# Minibinder design against a Ruegeria halocynthiae phosphopantetheine attachment site

The target is a phosphopantetheine attachment site sequence from Ruegeria halocynthiae, possibly one domain of a larger protein. The surface facing the binder combines helices and loops, with hydrophobic side chains bordered by acidic ones.

Target sequence: MVLSAQDMIDFMSESLNIEEQIDPDTELFSTGILDSVAMMNMITFVEEKARIDIHPADVTLENFDTINRIVALIKSQS

Starting minibinder, 71 residues: MTEEQRKILIDIAKEIPLYDDFGETLRELVLNVLESDEVDDDFLRKIEALKNVADDMAKENGEMVDDYLAQ

This is the structural model for those sequences.
């Protein structure tokens, strides 16, 4: 199953209770929209849904600060 | 939890920068894990990775403060 940008948006709304309007280029962590607990939950969600193991070295602000960056990381792992 | 895992988590908790909510929330997560006495190696590695992100965010905040003071 491919994990899409919309799947990420739905997860943030439903599981993380994010009320802000999020698009794929919205900066998530540098802006404070998401915190470290949210990042941990998002990593777990991505690993389970995309069936990948995210290497700790790839967990960086550069790779995780927007949905587009997370999706690109996922594609690089598949 | 092994004593090695506990030591790693204690060291991380002591070293997390507390400049913003990201760092503060991560510290609380680590303390909760220490209290639960259960962690696996994969989760521990993710905590270490998040600590690095917290360091990067605190470094950016420190750089903004330094720039202000340098004016």
């Amino acid at each position: 199953m491919v994990l899409s940008a919309q799947d990420m948006i739905d997860f943030m709304s439903e599981s993380l209770n994010i009320e802000e309007q999020i698009d794929p280029d919205t900066e998530l962590f540098s802006t404070g929209i998401l915190d470290s607990v949210a990042m941990m939950n998002m990593i777990t969600f991505v690993e389970e849904k995309a069936r990948i193991d995210i290497h700790p070295a790839d967990v960086t602000l550069e790779n995780f600060d927007t949905i587009n960056r997370i999706v690109a990381l996922i594609k690089s792992q598949s | 939890m092994t004593e090695e895992q506990r030591k790693i988590l204690i060291d991380i908790a002591k070293e997390i920068p507390l400049y913003d909510d990201f760092g503060e929330t991560l510290r609380e997560l680590v303390l909760n894990v220490l209290e639960s006495d259960e962690v696996d190696d994969d989760f521990l590695r993710k905590i270490e990775a998040l600590k690095n992100v917290a360091d990067d965010m605190a470094k950016e905040n420190g750089e903004m403060v330094d720039d202000y003071l340098a004016q």

Binder helix 2 sits by the target's Phe29, Asp35 and Ser36, while helix 3 crosses the target's Met39 and Met40 and reaches Pro56 to Thr60. All structures and outcomes here are computed predictions, untested by experiment. Each step mutates the parent, meaning the best design so far.

1. A49L enlarges a helix 3 alanine that rests against the target's Pro56 and Val59. In the modelled complex, this is a roughly affinity-neutral change, and the parent stays. Leucine touches the same residues, suggesting that the extra bulk fits but finds nothing new. The salt bridge to target Glu47 passes from binder Lys46 to Arg45.

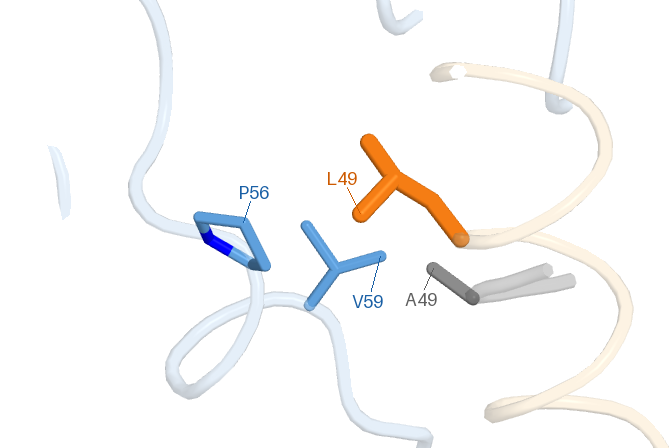
A49L beside target Pro56 and Val59, with the old side chain gray, the new one orange and the target's residues blue. In every panel, a dashed line is a polar contact in that particular model; only those that persist from model to model count as bonds in the text.

2. K46R replaces a helix 3 lysine that lies across the target's Met40 and Ile43 and pairs with its Glu47. The thing to know about K46R is that it leaves the predicted interaction about the same, so it is not adopted. Arginine preserves these contacts, probably because it too offers a long stem with a positive tip.

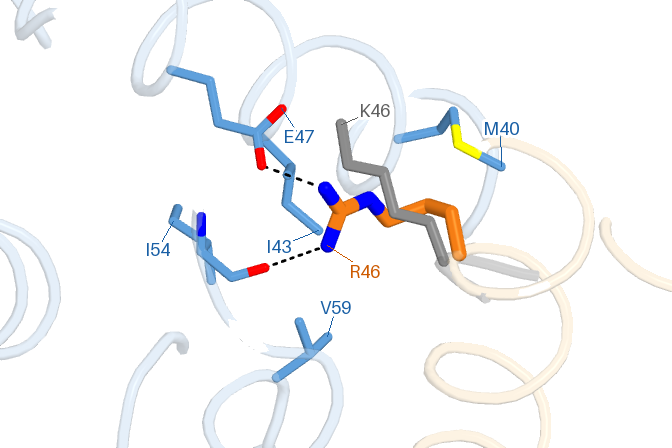
K46R with target Met40, Ile43 and Glu47.

3. F22W enlarges a helix 2 residue that contacts the target's Phe29, Asp35, Ser36 and Met39, and whose backbone hydrogen-bonds to Ser36. Introducing F22W lowers the binder's predicted affinity, and Phe22 stays. Tryptophan keeps the packing but loses the hydrogen bond, while binder Thr25 leaves target Asp35 and Val37. The larger ring may displace helix 2.

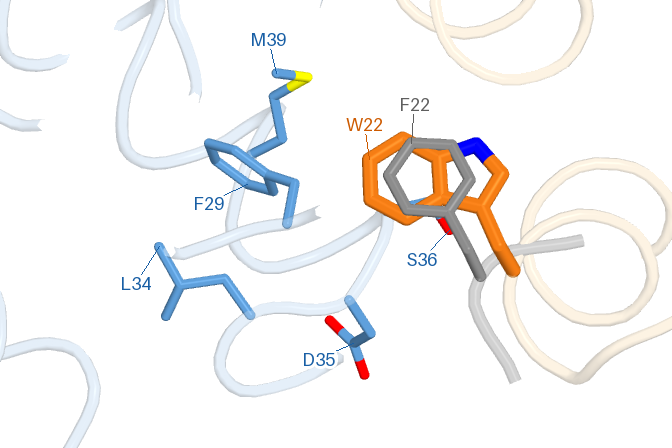
F22W with target Phe29, Asp35, Ser36 and Met39.

4. L26V/L29F/I47F/L50F alters both contacting helices. Binder Leu26 touches target Ser36 and hydrogen-bonds to it through its own backbone, Leu29 and Ile47 only graze target Met40, and Leu50 covers target Ser36, Met39 and Met40. The predicted change in binding is a large decrease, and the set is dropped. No reliable bound arrangement emerges. The added rings may overcrowd the interface, but no single mutation can be blamed.

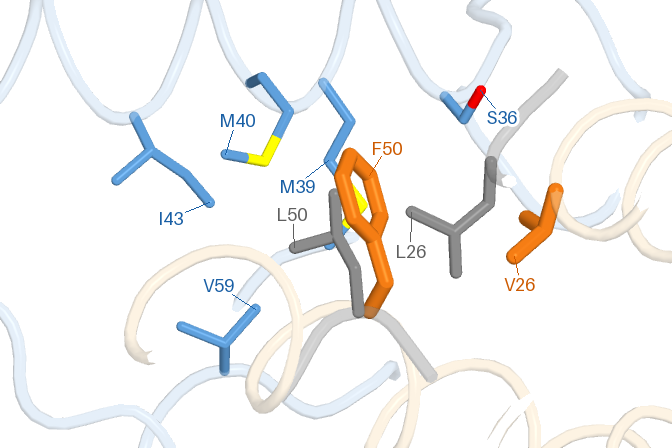
L50F and L26V with target Ser36, Met39 and Met40.

5. L26K puts a charge in place of the binder leucine beside target Ser36. The variant's predicted grip is far looser than before, so Leu26 stays. The binder's placement becomes uncertain, leaving no contacts to interpret. One plausible cause is the cost of burying a charge where leucine fits.

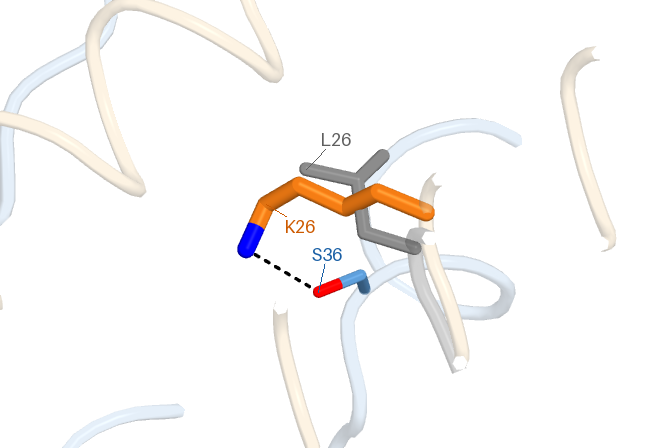
L26K with target Ser36.

6. F22K/T25V/L26A/A49V changes the binder's Phe22, Thr25 and Leu26, which cluster around target Asp35 to Val37, and its Ala49, next to target Pro56 and Val59. For the complex, this is predicted to be a strongly affinity-reducing change, and the parent stands. The variant cannot be placed with confidence. Lost hydrophobic bulk on helix 2 is a possible cause, though the mutations are not separated.

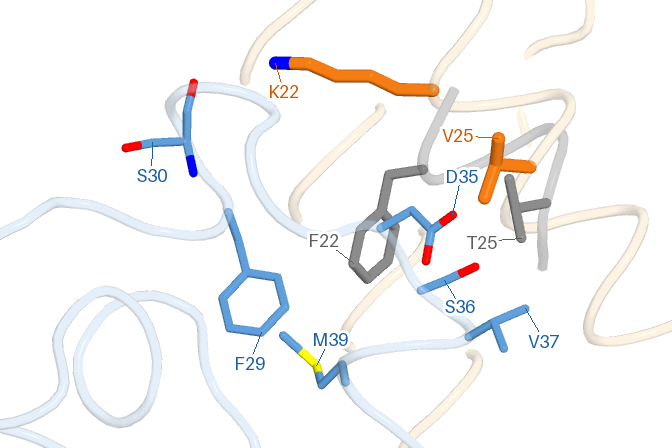
F22K and T25V, laid onto the parent's pose, with target Phe29, Asp35, Ser36 and Val37.

7. V53M lengthens a helix 3 side chain that meets the target's Met39, Val59 and Thr60. The point about V53M is that it strengthens the predicted interaction, making this variant the parent. Methionine keeps those neighbours and reaches target Phe29 and Leu61, probably filling hydrophobic space beyond valine's reach. Binder Arg45 also gains a salt bridge to target Glu47 and a hydrogen bond to the backbone of target Ile54.

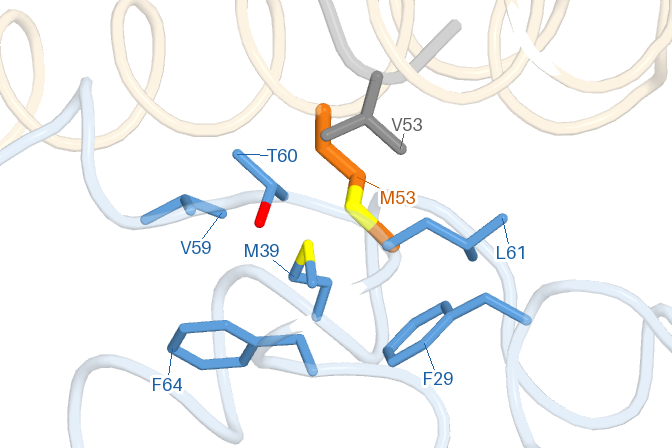
V53M with target Phe29, Met39, Val59, Thr60 and Leu61.

8. I47L moves the branch point of a helix 3 residue that just brushes target Met40. Introducing it lowers the computed affinity, so Ile47 stays. Leucine sits more fully against Met40, and the contacts do not explain the decline.

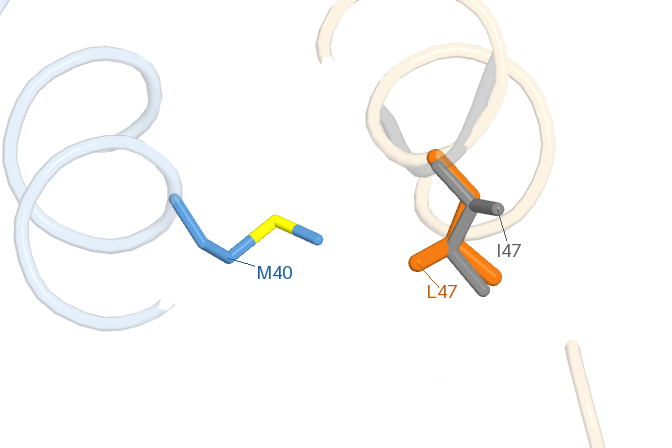
I47L with target Met40.

9. D56K reverses the charge of a helix 3 aspartate that touches target Thr60 and hydrogen-bonds to the backbone of target Leu61. The expected effect on binding is a decrease, and Asp56 stays. Lysine finds no stable partner, and binder Arg45 loses its links to target Glu47 and Ile54. Aspartate probably accepts a hydrogen bond from the backbone NH, which lysine's side chain cannot do.

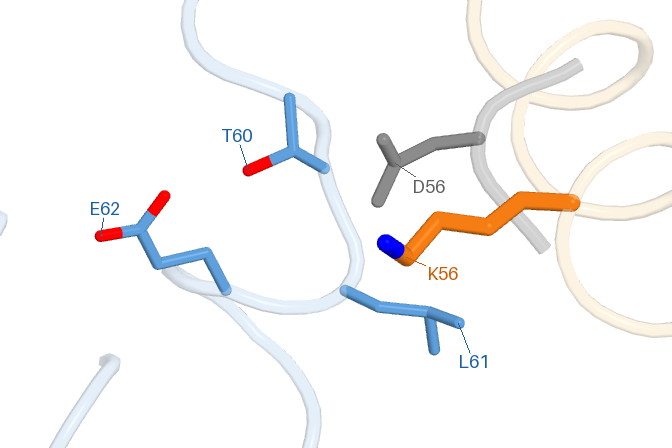
D56K with target Thr60, Leu61 and Glu62.

10. P17S/F22Y/F43Y/E48N changes a binder loop proline with no lasting target contact, the ring beside target Phe29, another ring on target Met40, and a glutamate against target Pro56. The variant's modelled grip is tighter than before, and it becomes the parent. Contacts change little, although Tyr22 no longer touches target Met39 and binder Lys46 stops packing against target Thr44. Removing a negative charge near an acidic target may help, but no mutation can be credited individually.

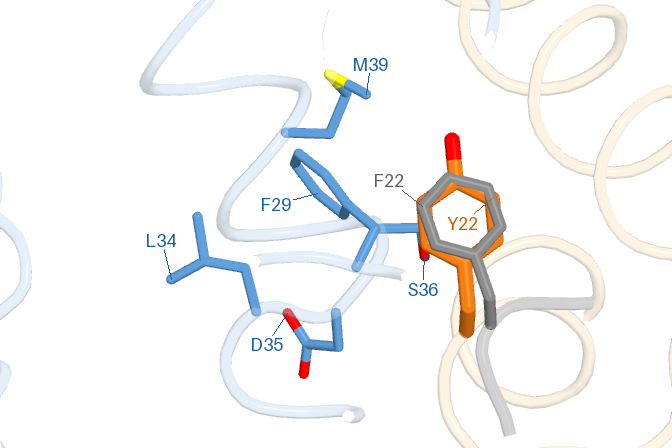
F22Y with target Phe29, Asp35, Ser36 and Met39.

11. N52M replaces a helix 3 asparagine that leans on target Pro56 and hydrogen-bonds to the target backbone at Pro56 and Val59. In the predicted complex this is an affinity-reducing change, and Asn52 stays. Methionine retains only the packing, and binder Met53 loses its backbone hydrogen bond with target Val59. The amide probably holds this stretch of the target against helix 3.

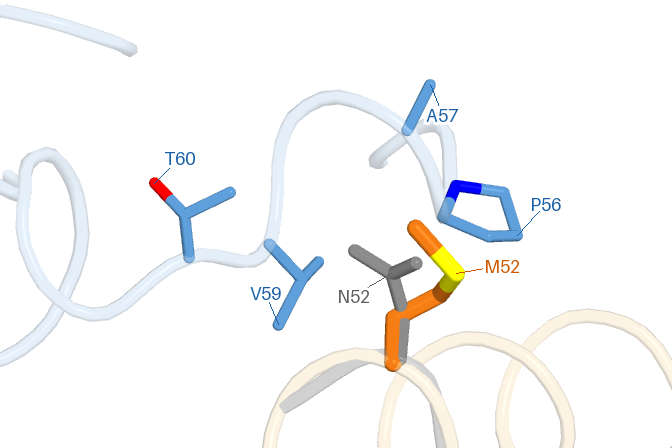
N52M with target Pro56, Ala57, Val59 and Thr60.

12. K46Y puts a ring in place of the lysine that spans target Met40 and Ile43, pairs with Glu47 and now hydrogen-bonds to Thr44. What matters about K46Y is that it greatly weakens the predicted interaction, so Lys46 stays. Tyrosine keeps the hydrophobic contacts and hydrogen-bonds to Glu47, but the salt bridge and the Thr44 bond disappear. Since arginine is tolerated in step 2, positive charge seems to be the requirement.

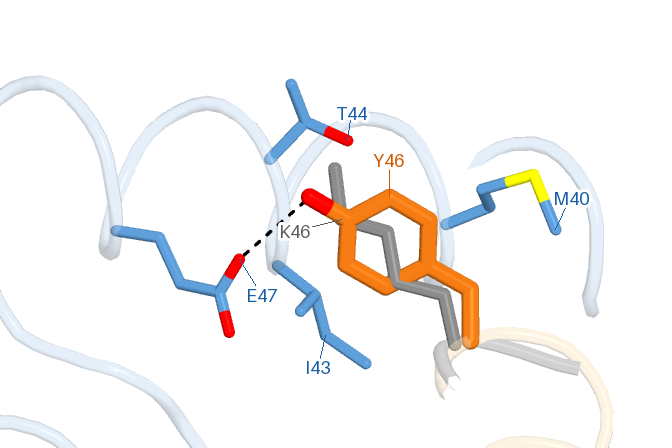
K46Y with target Met40, Ile43, Thr44 and Glu47.

13. Y22I substitutes a branched aliphatic side chain for the ring lying against target Phe29, Asp35 and Ser36. Introducing Y22I sharply lowers predicted affinity, and it is discarded. Isoleucine keeps the backbone hydrogen bond to Ser36 but packs only against Phe29, and binder Leu26 loses its own bond to Ser36. A broad, flat ring appears to cover this surface better.

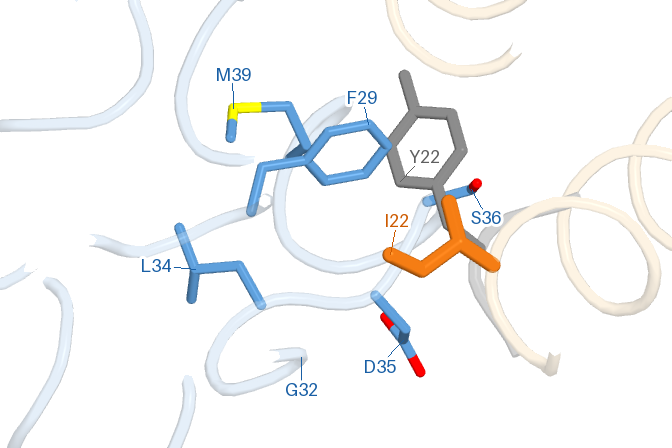
Y22I with target Phe29, Asp35 and Ser36.

14. Y22H places a smaller, more polar ring at the same binder position, by target Phe29, Asp35 and Ser36. The computed change in binding is a large decrease, and Tyr22 stays. Histidine touches Phe29 and hydrogen-bonds to its backbone, but no longer packs against Asp35 or Ser36, and binder Leu26 again loses its hydrogen bond. Aromaticity alone seems insufficient without a ring of suitable size.

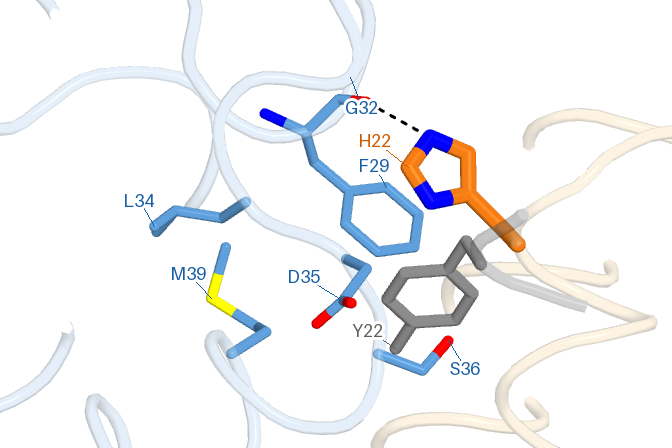
Y22H with target Phe29, Asp35 and Ser36.

15. Y22F/N48Q/N52V/M53F alters the binder's ring by target Asp35, its asparagines on target Pro56, and its methionine between target Phe29 and Leu61. The variant's expected grip is looser than before, and the parent is kept. Phe22 regains target Met39, Gln48 stays on Pro56, and Phe53 extends to target Phe64 and Asp65, but Val52 lacks the hydrogen bonds to the target backbone. That loss may outweigh the added packing, consistent with step 11, though the effects cannot be separated.

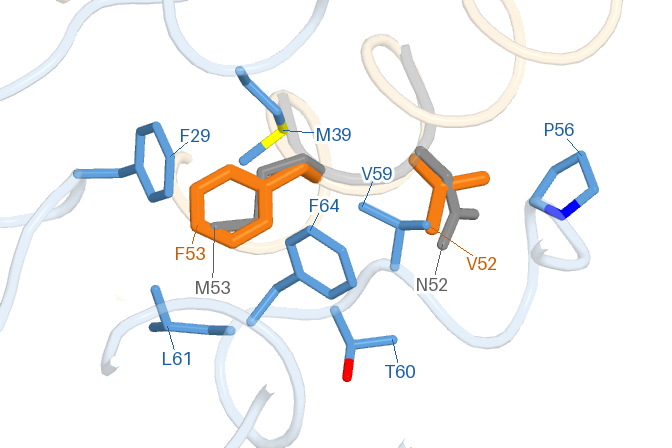
M53F and N52V with target Phe29, Pro56, Val59, Leu61 and Phe64.

16. D56Q swaps the aspartate at target Thr60 and Leu61 for a longer, neutral amide. For the modelled complex it is an affinity-reducing change, so Asp56 stays. Glutamine keeps the bond to the Leu61 backbone and adds one to target Glu62, but binder Met53 loses its backbone bond with target Val59. Together with D56K, this suggests that a short, acidic side chain fits best.

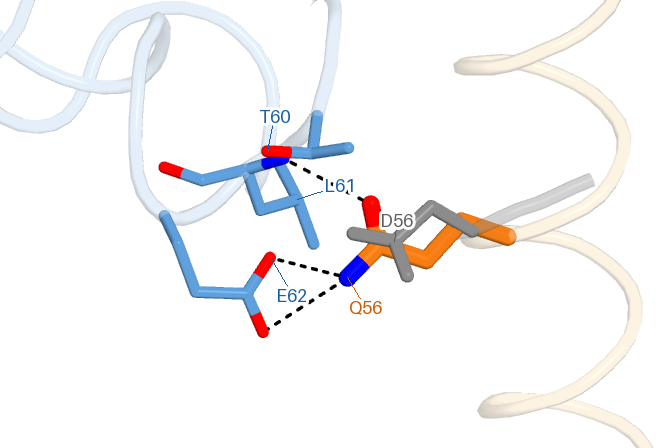
D56Q with target Thr60, Leu61 and Glu62.

17. N52A trims away the amide that bonds to the target backbone at Pro56 and Val59. The thing to know about N52A is that it weakens the predicted interaction, and it is not kept. Alanine still touches Pro56, but the amide's hydrogen bonds vanish, as does the backbone bond between binder Met53 and target Val59. Both small and large nonpolar replacements fall short, pointing to hydrogen bonding rather than size.

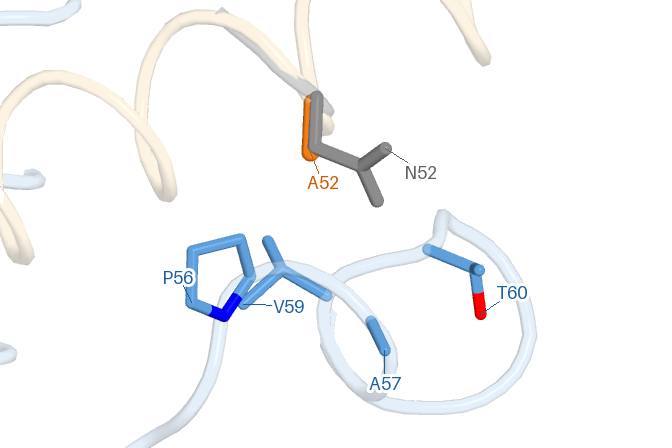
N52A with target Pro56, Ala57, Val59 and Thr60.

The best design overall comes from step 10 and carries P17S/F22Y/F43Y/E48N/V53M. It is predicted to bind far better than the starting design, with a confidently modelled interface.

Final sequence: MTEEQRKILIDIAKEISLYDDYGETLRELVLNVLESDEVDDDYLRKINALKNMADDMAKENGEMVDDYLAQ

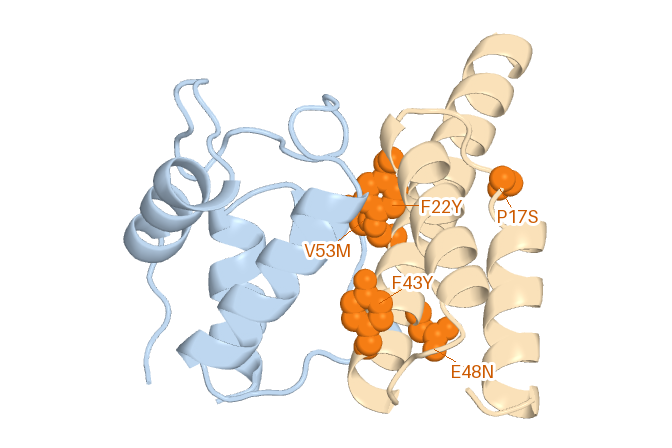
The final complex, with the target pale blue, the binder pale orange and the side chains that differ from the start as orange spheres.

On binder helix 2, the predictions favor tyrosine or phenylalanine at position 22, covering target Phe29, Asp35 and Ser36, with leucine at 26 alongside. On helix 3 they favor methionine at 53, reaching target Phe29 and Leu61. Binder Leu50 covers target Met39 and Met40, though it is never mutated alone. Around this hydrophobic centre, the preferred binder residues are a long positive side chain at 46 for target Glu47, and asparagine at 52 and aspartate at 56 for the target backbone.

The predictions disfavor tryptophan, histidine or isoleucine at binder position 22, lysine at 26, tyrosine at 46, leucine at 47, nonpolar residues at 52, and lysine or glutamine at 56. Added packing seems to help little when it costs the backbone hydrogen bonds around target Ser36 or along target Pro56 to Leu61.